The target was a DUF4248 domain-containing protein from Bacteroides: MENHCIEEPFVIRSYSKSELAHLYNPDMPIVPAMRKMRYWISRNPDLHKAMYQAAESPGDHRYTRRQVRLIVNTLGEP

The starting binder was a nanobody, numbered sequentially along its chain: DVQLQESGGGLVQAGGSLRLSCAASGSISSIDRIGWWRQAPGKEREFVARIKRSGSIRLADSVKGRFTISIDSAENTLALQMNRLKPEDTAVYYCFALSGGAYWGQGTQVTVSS

The two are predicted to dock like this:
């Protein structure tokens, strides 16, 4: 009855960087939302280091499933 | 920096209830979201629930309908009401806050006996 704020379950998978940023901050425009994601990652340097230990690149348009799991385990679910 | 202190854990029979609390202090005005994770022995840490500054709530599928998350703004405490507890809910429960950096509490043990 009082569940209007309950969100859909989050699924661990690959996301585009804009998709994941939107999920974390749906009330922001995409550019500020992506900037916020980069800020949170930068404030957690072990996360940043772990995200780029494999074949993944900072220039990629997507986060891999591995990277998404790391993000969620550090920053919490969206 | 944010400091988080959990309380309310304990031993309870299956079907019973517990209410966990997490007191937040320090630089709490910048907390973006706050919630609960749990870790059972030999398992990876598992998301339970969180609430955003906006008031938006997310619960894990395994606890929907049984657990409720809330904030007491007067006391700056986060609560997790856990009803219809099952042995599978046995874990250390950690309070978590995202405020630029990620901050974790010390954990409180919840044990559900059959």
């Amino acid at each position: 009855m009082e569940n209007h704020c309950i969100e859909e379950p989050f699924v661990i998978r690959s996301y585009s960087k804009s998709e994941l940023a939107h999920l974390y901050n749906p009330d922001m425009p995409i550019v500020p939302a992506m900037r916020k994601m980069r800020y949170w990652i930068s404030r957690n340097p072990d996360l940043h280091k772990a995200m780029y230990q494999a074949a993944e690149s900072p220039g990629d348009h997507r986060y891999t499933r591995r990277q998404v799991r790391l993000i969620v385990n550090t920053l919490g679910e969206p | 920096d944010v400091q988080l202190q959990e309380s309310g854990g304990g031993l309870v029979q299956a079907g019973g209830s517990l209410r966990l609390s997490c007191a937040a202090s320090g630089s709490i005005s910048s907390i973006d979201r706050i919630g609960w994770w749990r870790q059972a022995p030999g398992k990876e840490r598992e998301f339970v629930a969180r609430i955003k500054r906006s008031g938006s709530i997310r619960l894990a599928d395994s606890v929907k309908g049984r657990f409720t998350i809330s904030i007491d703004s007067a006391e700056n405490t986060l609560a997790l009401q856990m009803n219809r507890l099952k042995p599978e809910d046995t874990a250390v429960y950690y309070c978590f806050a995202l405020s630029g950096g990620a901050y974790w509490g010390q954990g409180t043990q919840v044990t559900v006996s059959s």

The site combined the target's helical residues, including Y24, W40, R43 and L75, with an N-terminal loop around E7 and the tail ending at P78. The nanobody's CDR2 lay along that loop, while CDR1, CDR3 and part of the framework met the helices and tail. All structures and outcomes here were predicted by computation, and none was measured.

Round 1 changed G to F at position 100 and G to D at position 101, in CDR3. The first glycine had hydrogen-bonded to the target's N44, and the second had grazed R43 and N44. The pair was predicted to be advantageous and became the running best. F100 rested on the target's Y39 and made a backbone hydrogen bond to W40, while D101 formed a salt bridge with R43. Either the ring or the charge pair could have helped.

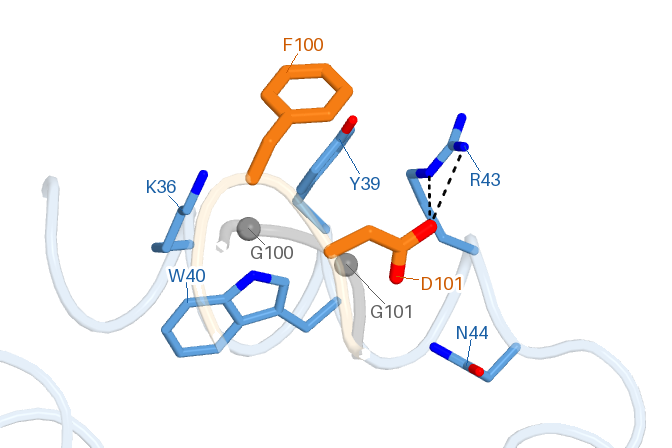
G to F at 100 and G to D at 101 near the target's Y39, W40 and R43, with the old binder laid onto the new pose, old side chains gray, new ones orange and target residues blue. The close-ups each come from a single predicted structure, whose polar contacts are dashed; the text follows the consensus of the predictions, so the two can differ.

Round 2 tried F to N at position 96 and L to V at position 98. F96 had lain against the target's G76, and L98 against Y24, W40 and L75. The result was a far poorer predicted binder. Both smaller side chains merely brushed the target, and valine was probably too short to span that hydrophobic patch.

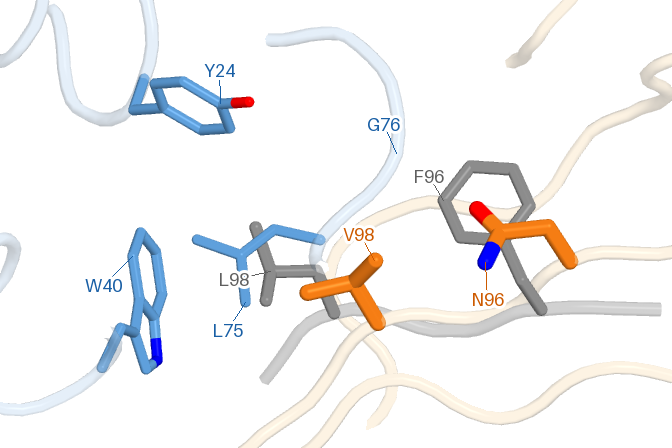
L to V at 98 and F to N at 96, with the target's Y24, W40, L75 and G76.

Round 3 made K to R at position 52, where the lysine hardly reached the target's E7 and P26, and F to H at position 96, beside G76. This better predicted binder became the running best. R52 hydrogen-bonded to the target backbone at L23 and Y24, and H96 to that of L75. Both plausibly supplied donors for exposed carbonyls.

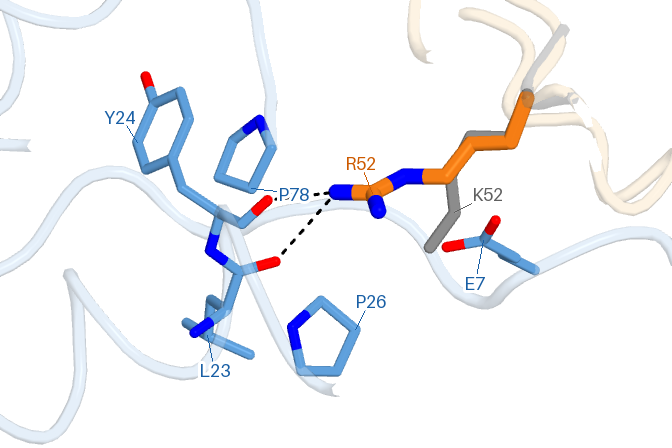
K to R at 52, with the target's L23, Y24 and P26.

In round 4 came H to T at position 96 and F to S at position 100. The histidine had held its bond to the target's L75, while the phenylalanine by now only skimmed Y39 and W40. The edits were predicted to be advantageous and were carried forward. Neither new residue made much contact, but the binder's R33 shifted from the target's Y24 backbone to L75, G76 and E77. Smaller side chains may have let the interface resettle.

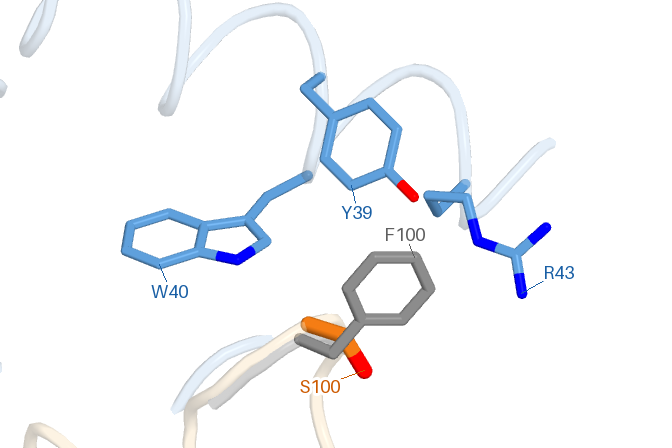
F to S at 100, with the target's Y39, W40 and R43.

Round 5 turned to CDR2, with I to T at position 57 and R to M at position 58. I57 had paired backbones with the target's C5 and E7 and leaned on I6. R58 had a salt bridge to E7, hydrogen bonds to the E8 and P78 backbones, and contact with P9 and F10. The variant was a poorer predicted binder. T57 kept the pairing but lost I6, and M58 kept only nonpolar contact, so the missing charge and hydrogen bonds were likely costs.

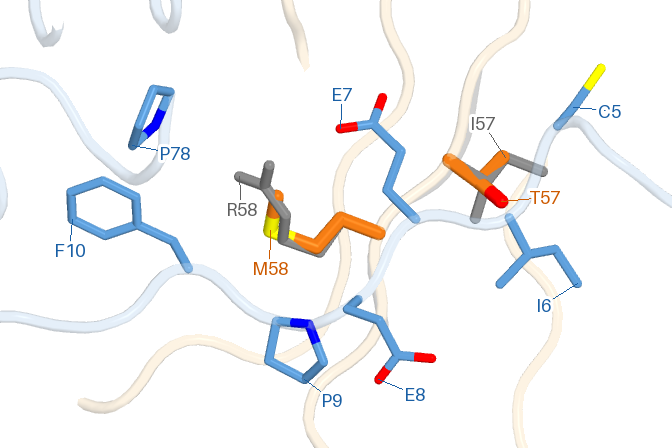
R to M at 58 and I to T at 57, along the target's C5 through F10 and P78.

Round 6 combined R to I at position 52 with L to Q at position 98. The arginine had bonded to the target's L23 and Y24, and the leucine had covered Y24, W40 and L75. The prediction was severely damaging, and the complex could not be placed reliably. Losing hydrogen-bond donors or putting an amide on a greasy patch could each have been responsible.

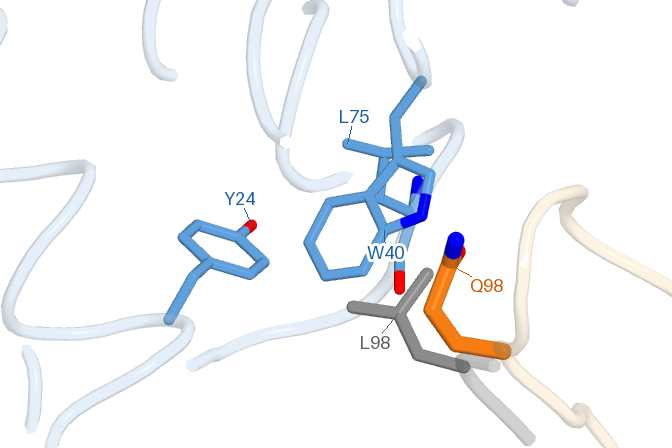
L to Q at 98, with the target's Y24, W40 and L75.

Round 7 introduced I to L at position 57, next to the target's I6, and S to L at position 99, whose backbone bonded to W40. These were predicted to be tolerated, leaving the running best unchanged. L57 touched the target's H4 and I6, and both positions kept their backbone bonds, which probably depended little on the side chain.

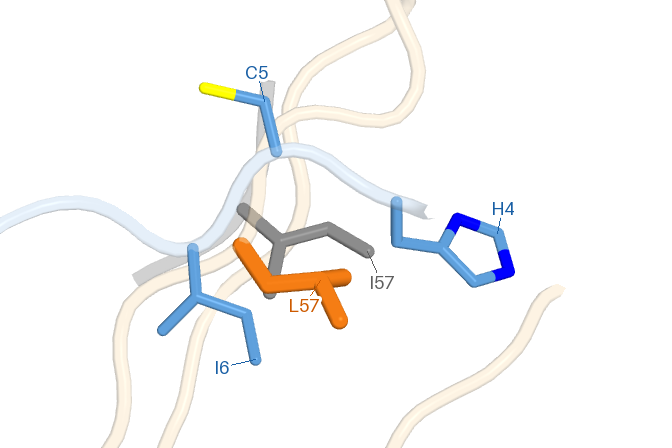
I to L at 57, with the target's H4, C5 and I6.

Round 8 made one edit, R to Y at position 58, replacing the link to the target's E7, E8 and P78. It gave a much poorer predicted binder. Tyrosine scarcely met the loop, and neighboring I57 lost its contact with the target's I6 and its backbone bond to E7. The arginine appeared to hold this stretch of CDR2 in place.

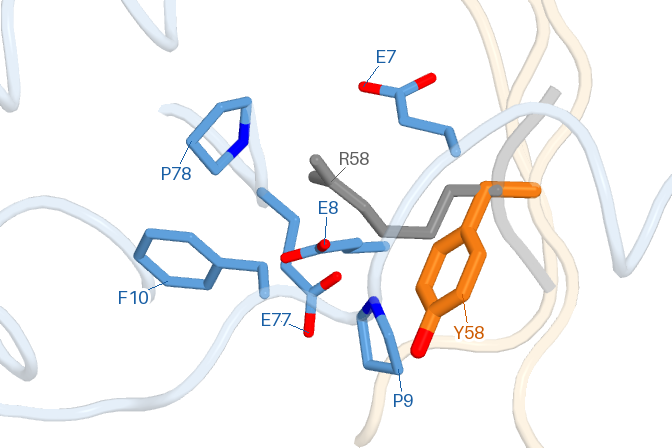
R to Y at 58, with the target's E7, E8, P9 and P78.

Round 9 tested S to V at position 100, where serine only lightly touched the target's Y39 and W40. Predicted binding was essentially unchanged, and serine stayed. Valine settled against Y39, but that extra contact seemed to be worth little.

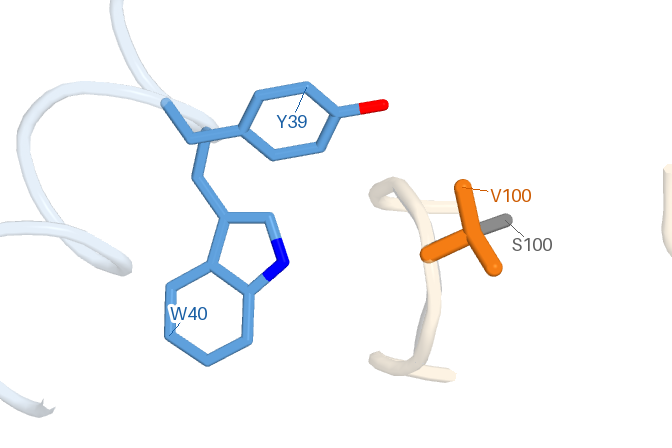
S to V at 100, with the target's Y39 and W40.

Round 10 paired S to E at position 56 with R to G at position 58. Both old residues had engaged the target's E7, by a hydrogen bond and a salt bridge respectively. This was predicted to be highly damaging. E56 put negative charge beside E7, G58 offered almost nothing, and the binder's R50 lost its own salt bridge to E7. Repulsion probably compounded the lost attraction.

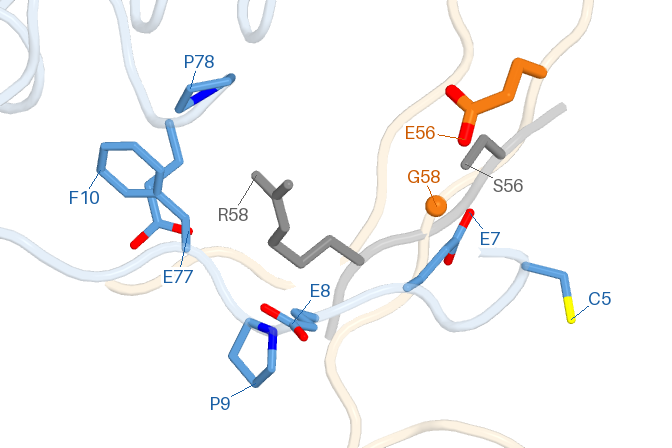
R to G at 58 and S to E at 56, with the target's E7, E8 and P78.

Round 11 changed R to D at position 50 and L to F at position 59. R50 had tied the target's E7 to the P78 backbone, whereas L59 just grazed I6. A far poorer predicted binder resulted, with no trustworthy placement on the target. Charge reversal beside E7 was the likelier cause, though the edits were not separated.

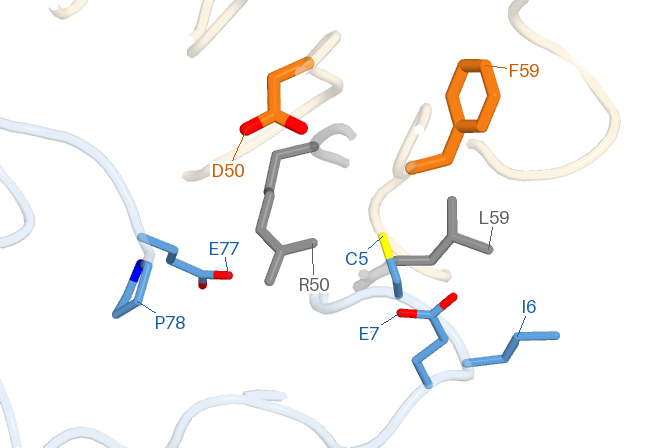
R to D at 50 and L to F at 59, with the target's I6, E7 and P78.

Round 12 made L to N at position 98, amid the target's Y24, W40 and L75. On its own, this edit was predicted to be strongly damaging. Asparagine gained a hydrogen bond to the L75 backbone but gave up the nonpolar contacts. One polar bond apparently could not repay leaving that patch uncovered.

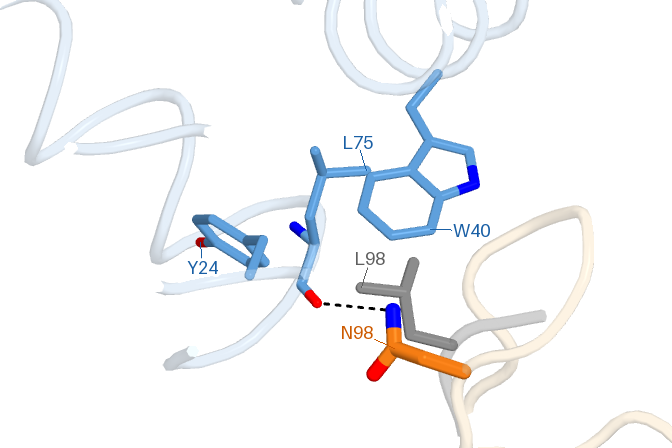
L to N at 98, with the target's Y24, W40 and L75.

Round 13 brought L to T at position 59, marginally in contact with the target's I6, and D to E at position 101, which engaged R43 and N44. The design was a poorer predicted binder. T59 made no lasting contact, and E101 kept the salt bridge but lost its close fit against R43 and the bond to N44. The shorter aspartate may have suited this spot better.

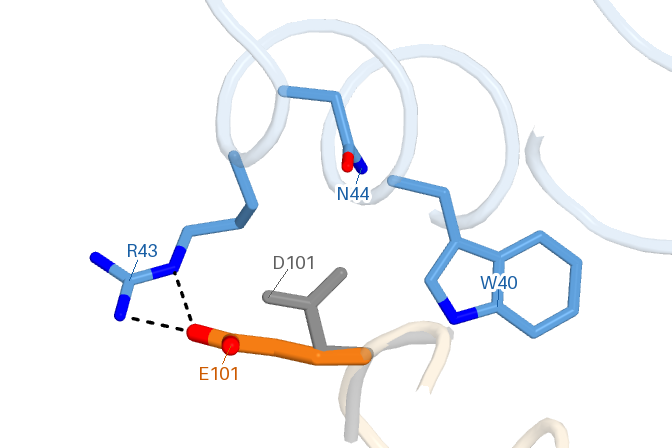
D to E at 101, with the target's W40, R43 and N44.

Round 14 used I to H at position 57 and R to F at position 58, where the old residues had gripped the target's C5 through F10. The predicted damage was large. F58 lay along the target's E7, E8 and P9 without polar bonds, and H57 lost the backbone pairing. An aromatic ring again seemed a poor stand-in for arginine.

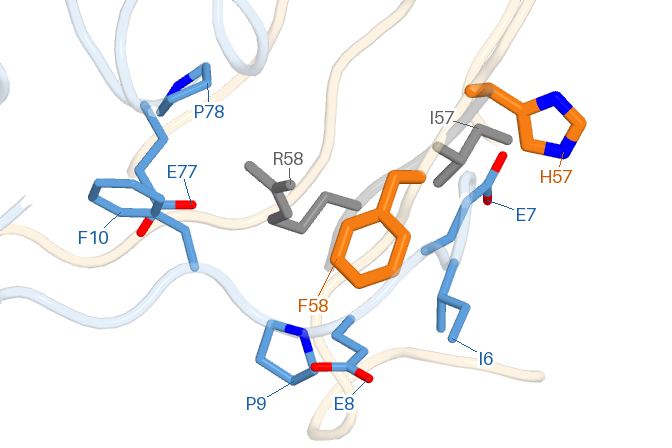
R to F at 58 and I to H at 57, with the target's I6 through F10.

Round 15 made R to L at position 33, in CDR1. The arginine had touched the target's G76 and hydrogen-bonded to the L75 and E77 backbones. The edit was predicted to be advantageous and joined the running best. Leucine nestled against the target's Y24 and P78. Arginine had kept switching partners between designs, and a compact nonpolar side chain probably suited these two rings better.

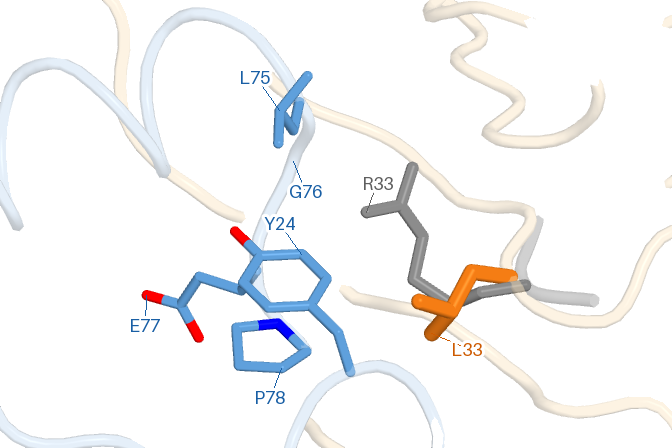
R to L at 33, with the target's Y24, L75, E77 and P78.

Round 16 tried A to K at position 102, which sat against the target's L75. This made a much poorer predicted binder. Lysine kept that contact and added a bond to the L75 backbone, but the binder lost contacts from W37 to the target's V72, D101 to N44 and W104 to T74. The long, charged side chain may have displaced its neighbors.

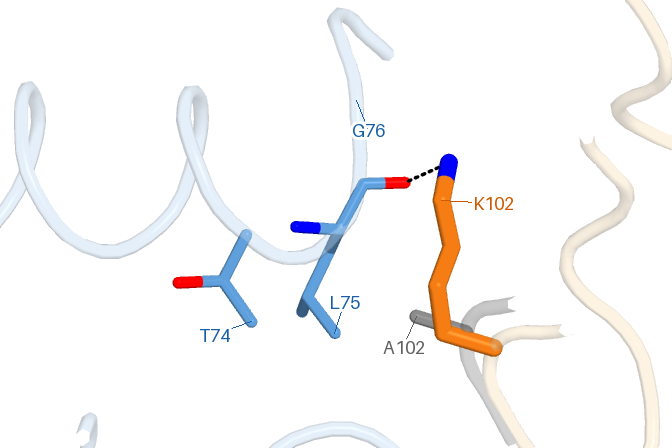
A to K at 102, with the target's T74, L75 and G76.

Round 17 combined L to F at position 33, against the target's Y24 and P78, with G to R at position 55, loosely near H4 and C5. The pair was predicted to be damaging. F33 added contact with the target's G76 and E77, while R55 hardly reached H4. The contacts did not explain the decline.

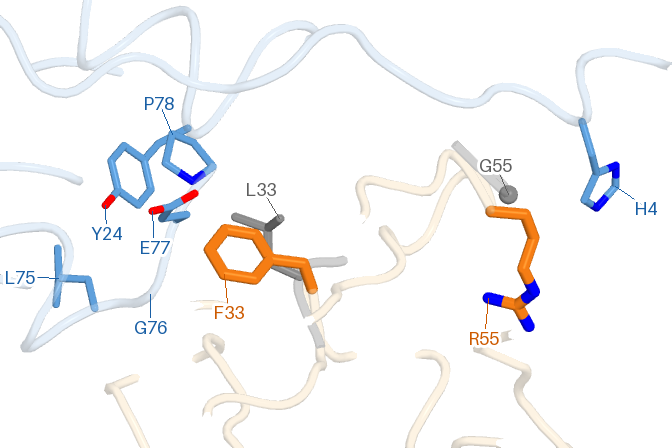
L to F at 33 and G to R at 55, with the target's H4, Y24, E77 and P78.

Round 18 made R to E at position 50, the partner of the target's E7 and P78, and L to W at position 98, on Y24, W40 and L75. The outcome was predicted to be very damaging, and no dependable complex emerged. An acid facing E7, an oversized ring, or both could have been the cause.

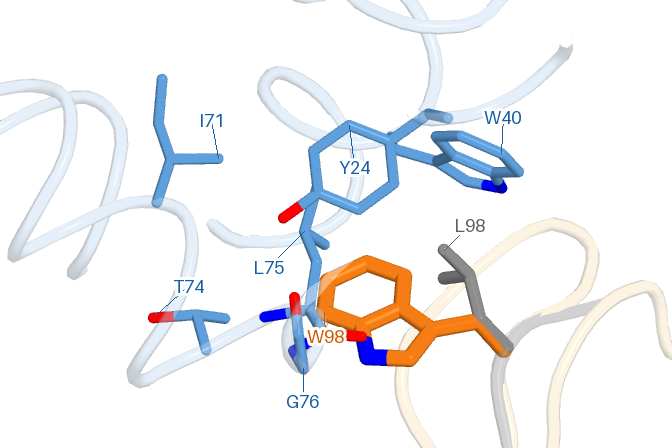
L to W at 98, laid onto the earlier design's pose, with the target's Y24, W40 and L75.

Round 19 changed L to M at position 33, beside the target's Y24 and P78, and R to P at position 58, bonded to E7, E8 and P78. The variant was a far poorer predicted binder whose position on the target was uncertain. Proline was the stronger suspect, since it removed the charge and would have constrained the CDR2 backbone.

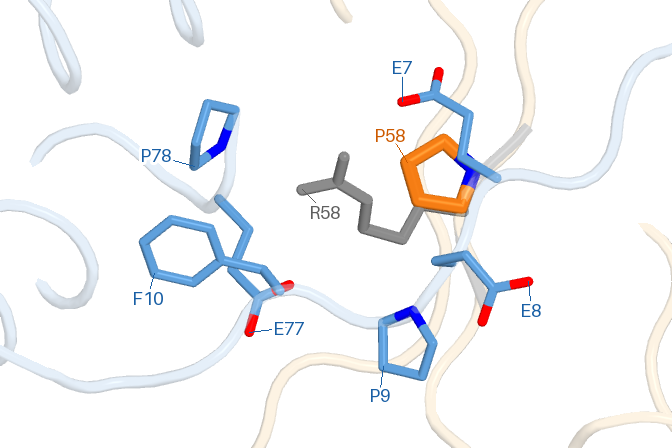
R to P at 58, laid onto the earlier design's pose, with the target's E7, E8 and P78.

The best design overall came from round 15 and differed from the start at L33, R52, T96, S100 and D101. It was a far better predicted binder than the start, with a confidently modelled interface: DVQLQESGGGLVQAGGSLRLSCAASGSISSIDLIGWWRQAPGKEREFVARIRRSGSIRLADSVKGRFTISIDSAENTLALQMNRLKPEDTAVYYCTALSSDAYWGQGTQVTVSS

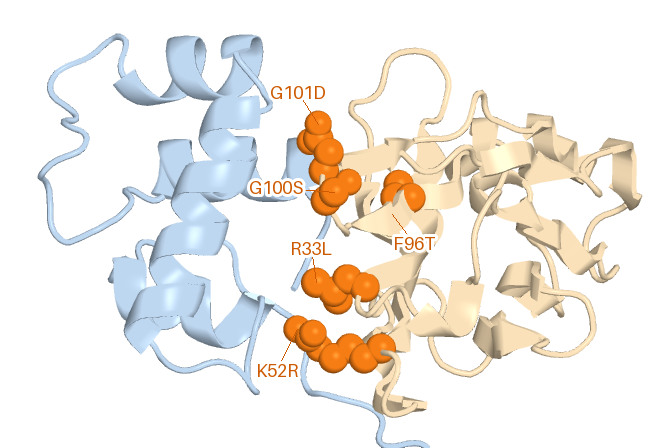
The final complex, with the target pale blue, the binder pale orange and side chains that differ from the start as orange spheres.

For this target, the predictions favor positive charge and hydrogen-bond donors around its E7 and P78. The binder's R58 had the clearest support, alongside R50, with S56 bonding to E7 and an aliphatic residue at 57 over I6. R52 reached the target's L23 and Y24 backbones. On the nonpolar surface, they favor leucine at binder position 98 for the target's Y24, W40 and L75, and leucine at 33 for Y24 and P78. Aspartate at 101 suited the target's R43 and N44, and alanine at 102 suited L75, while the framework's W37, F47 and W104 supported the target's V72 through E77. Binder positions 96 and 100 needed no large side chain. The predictions argue against acids facing the target's E7, replacing the binder's R58, shorter or polar residues at 98, and lysine at 102, even when an edit adds a hydrogen bond.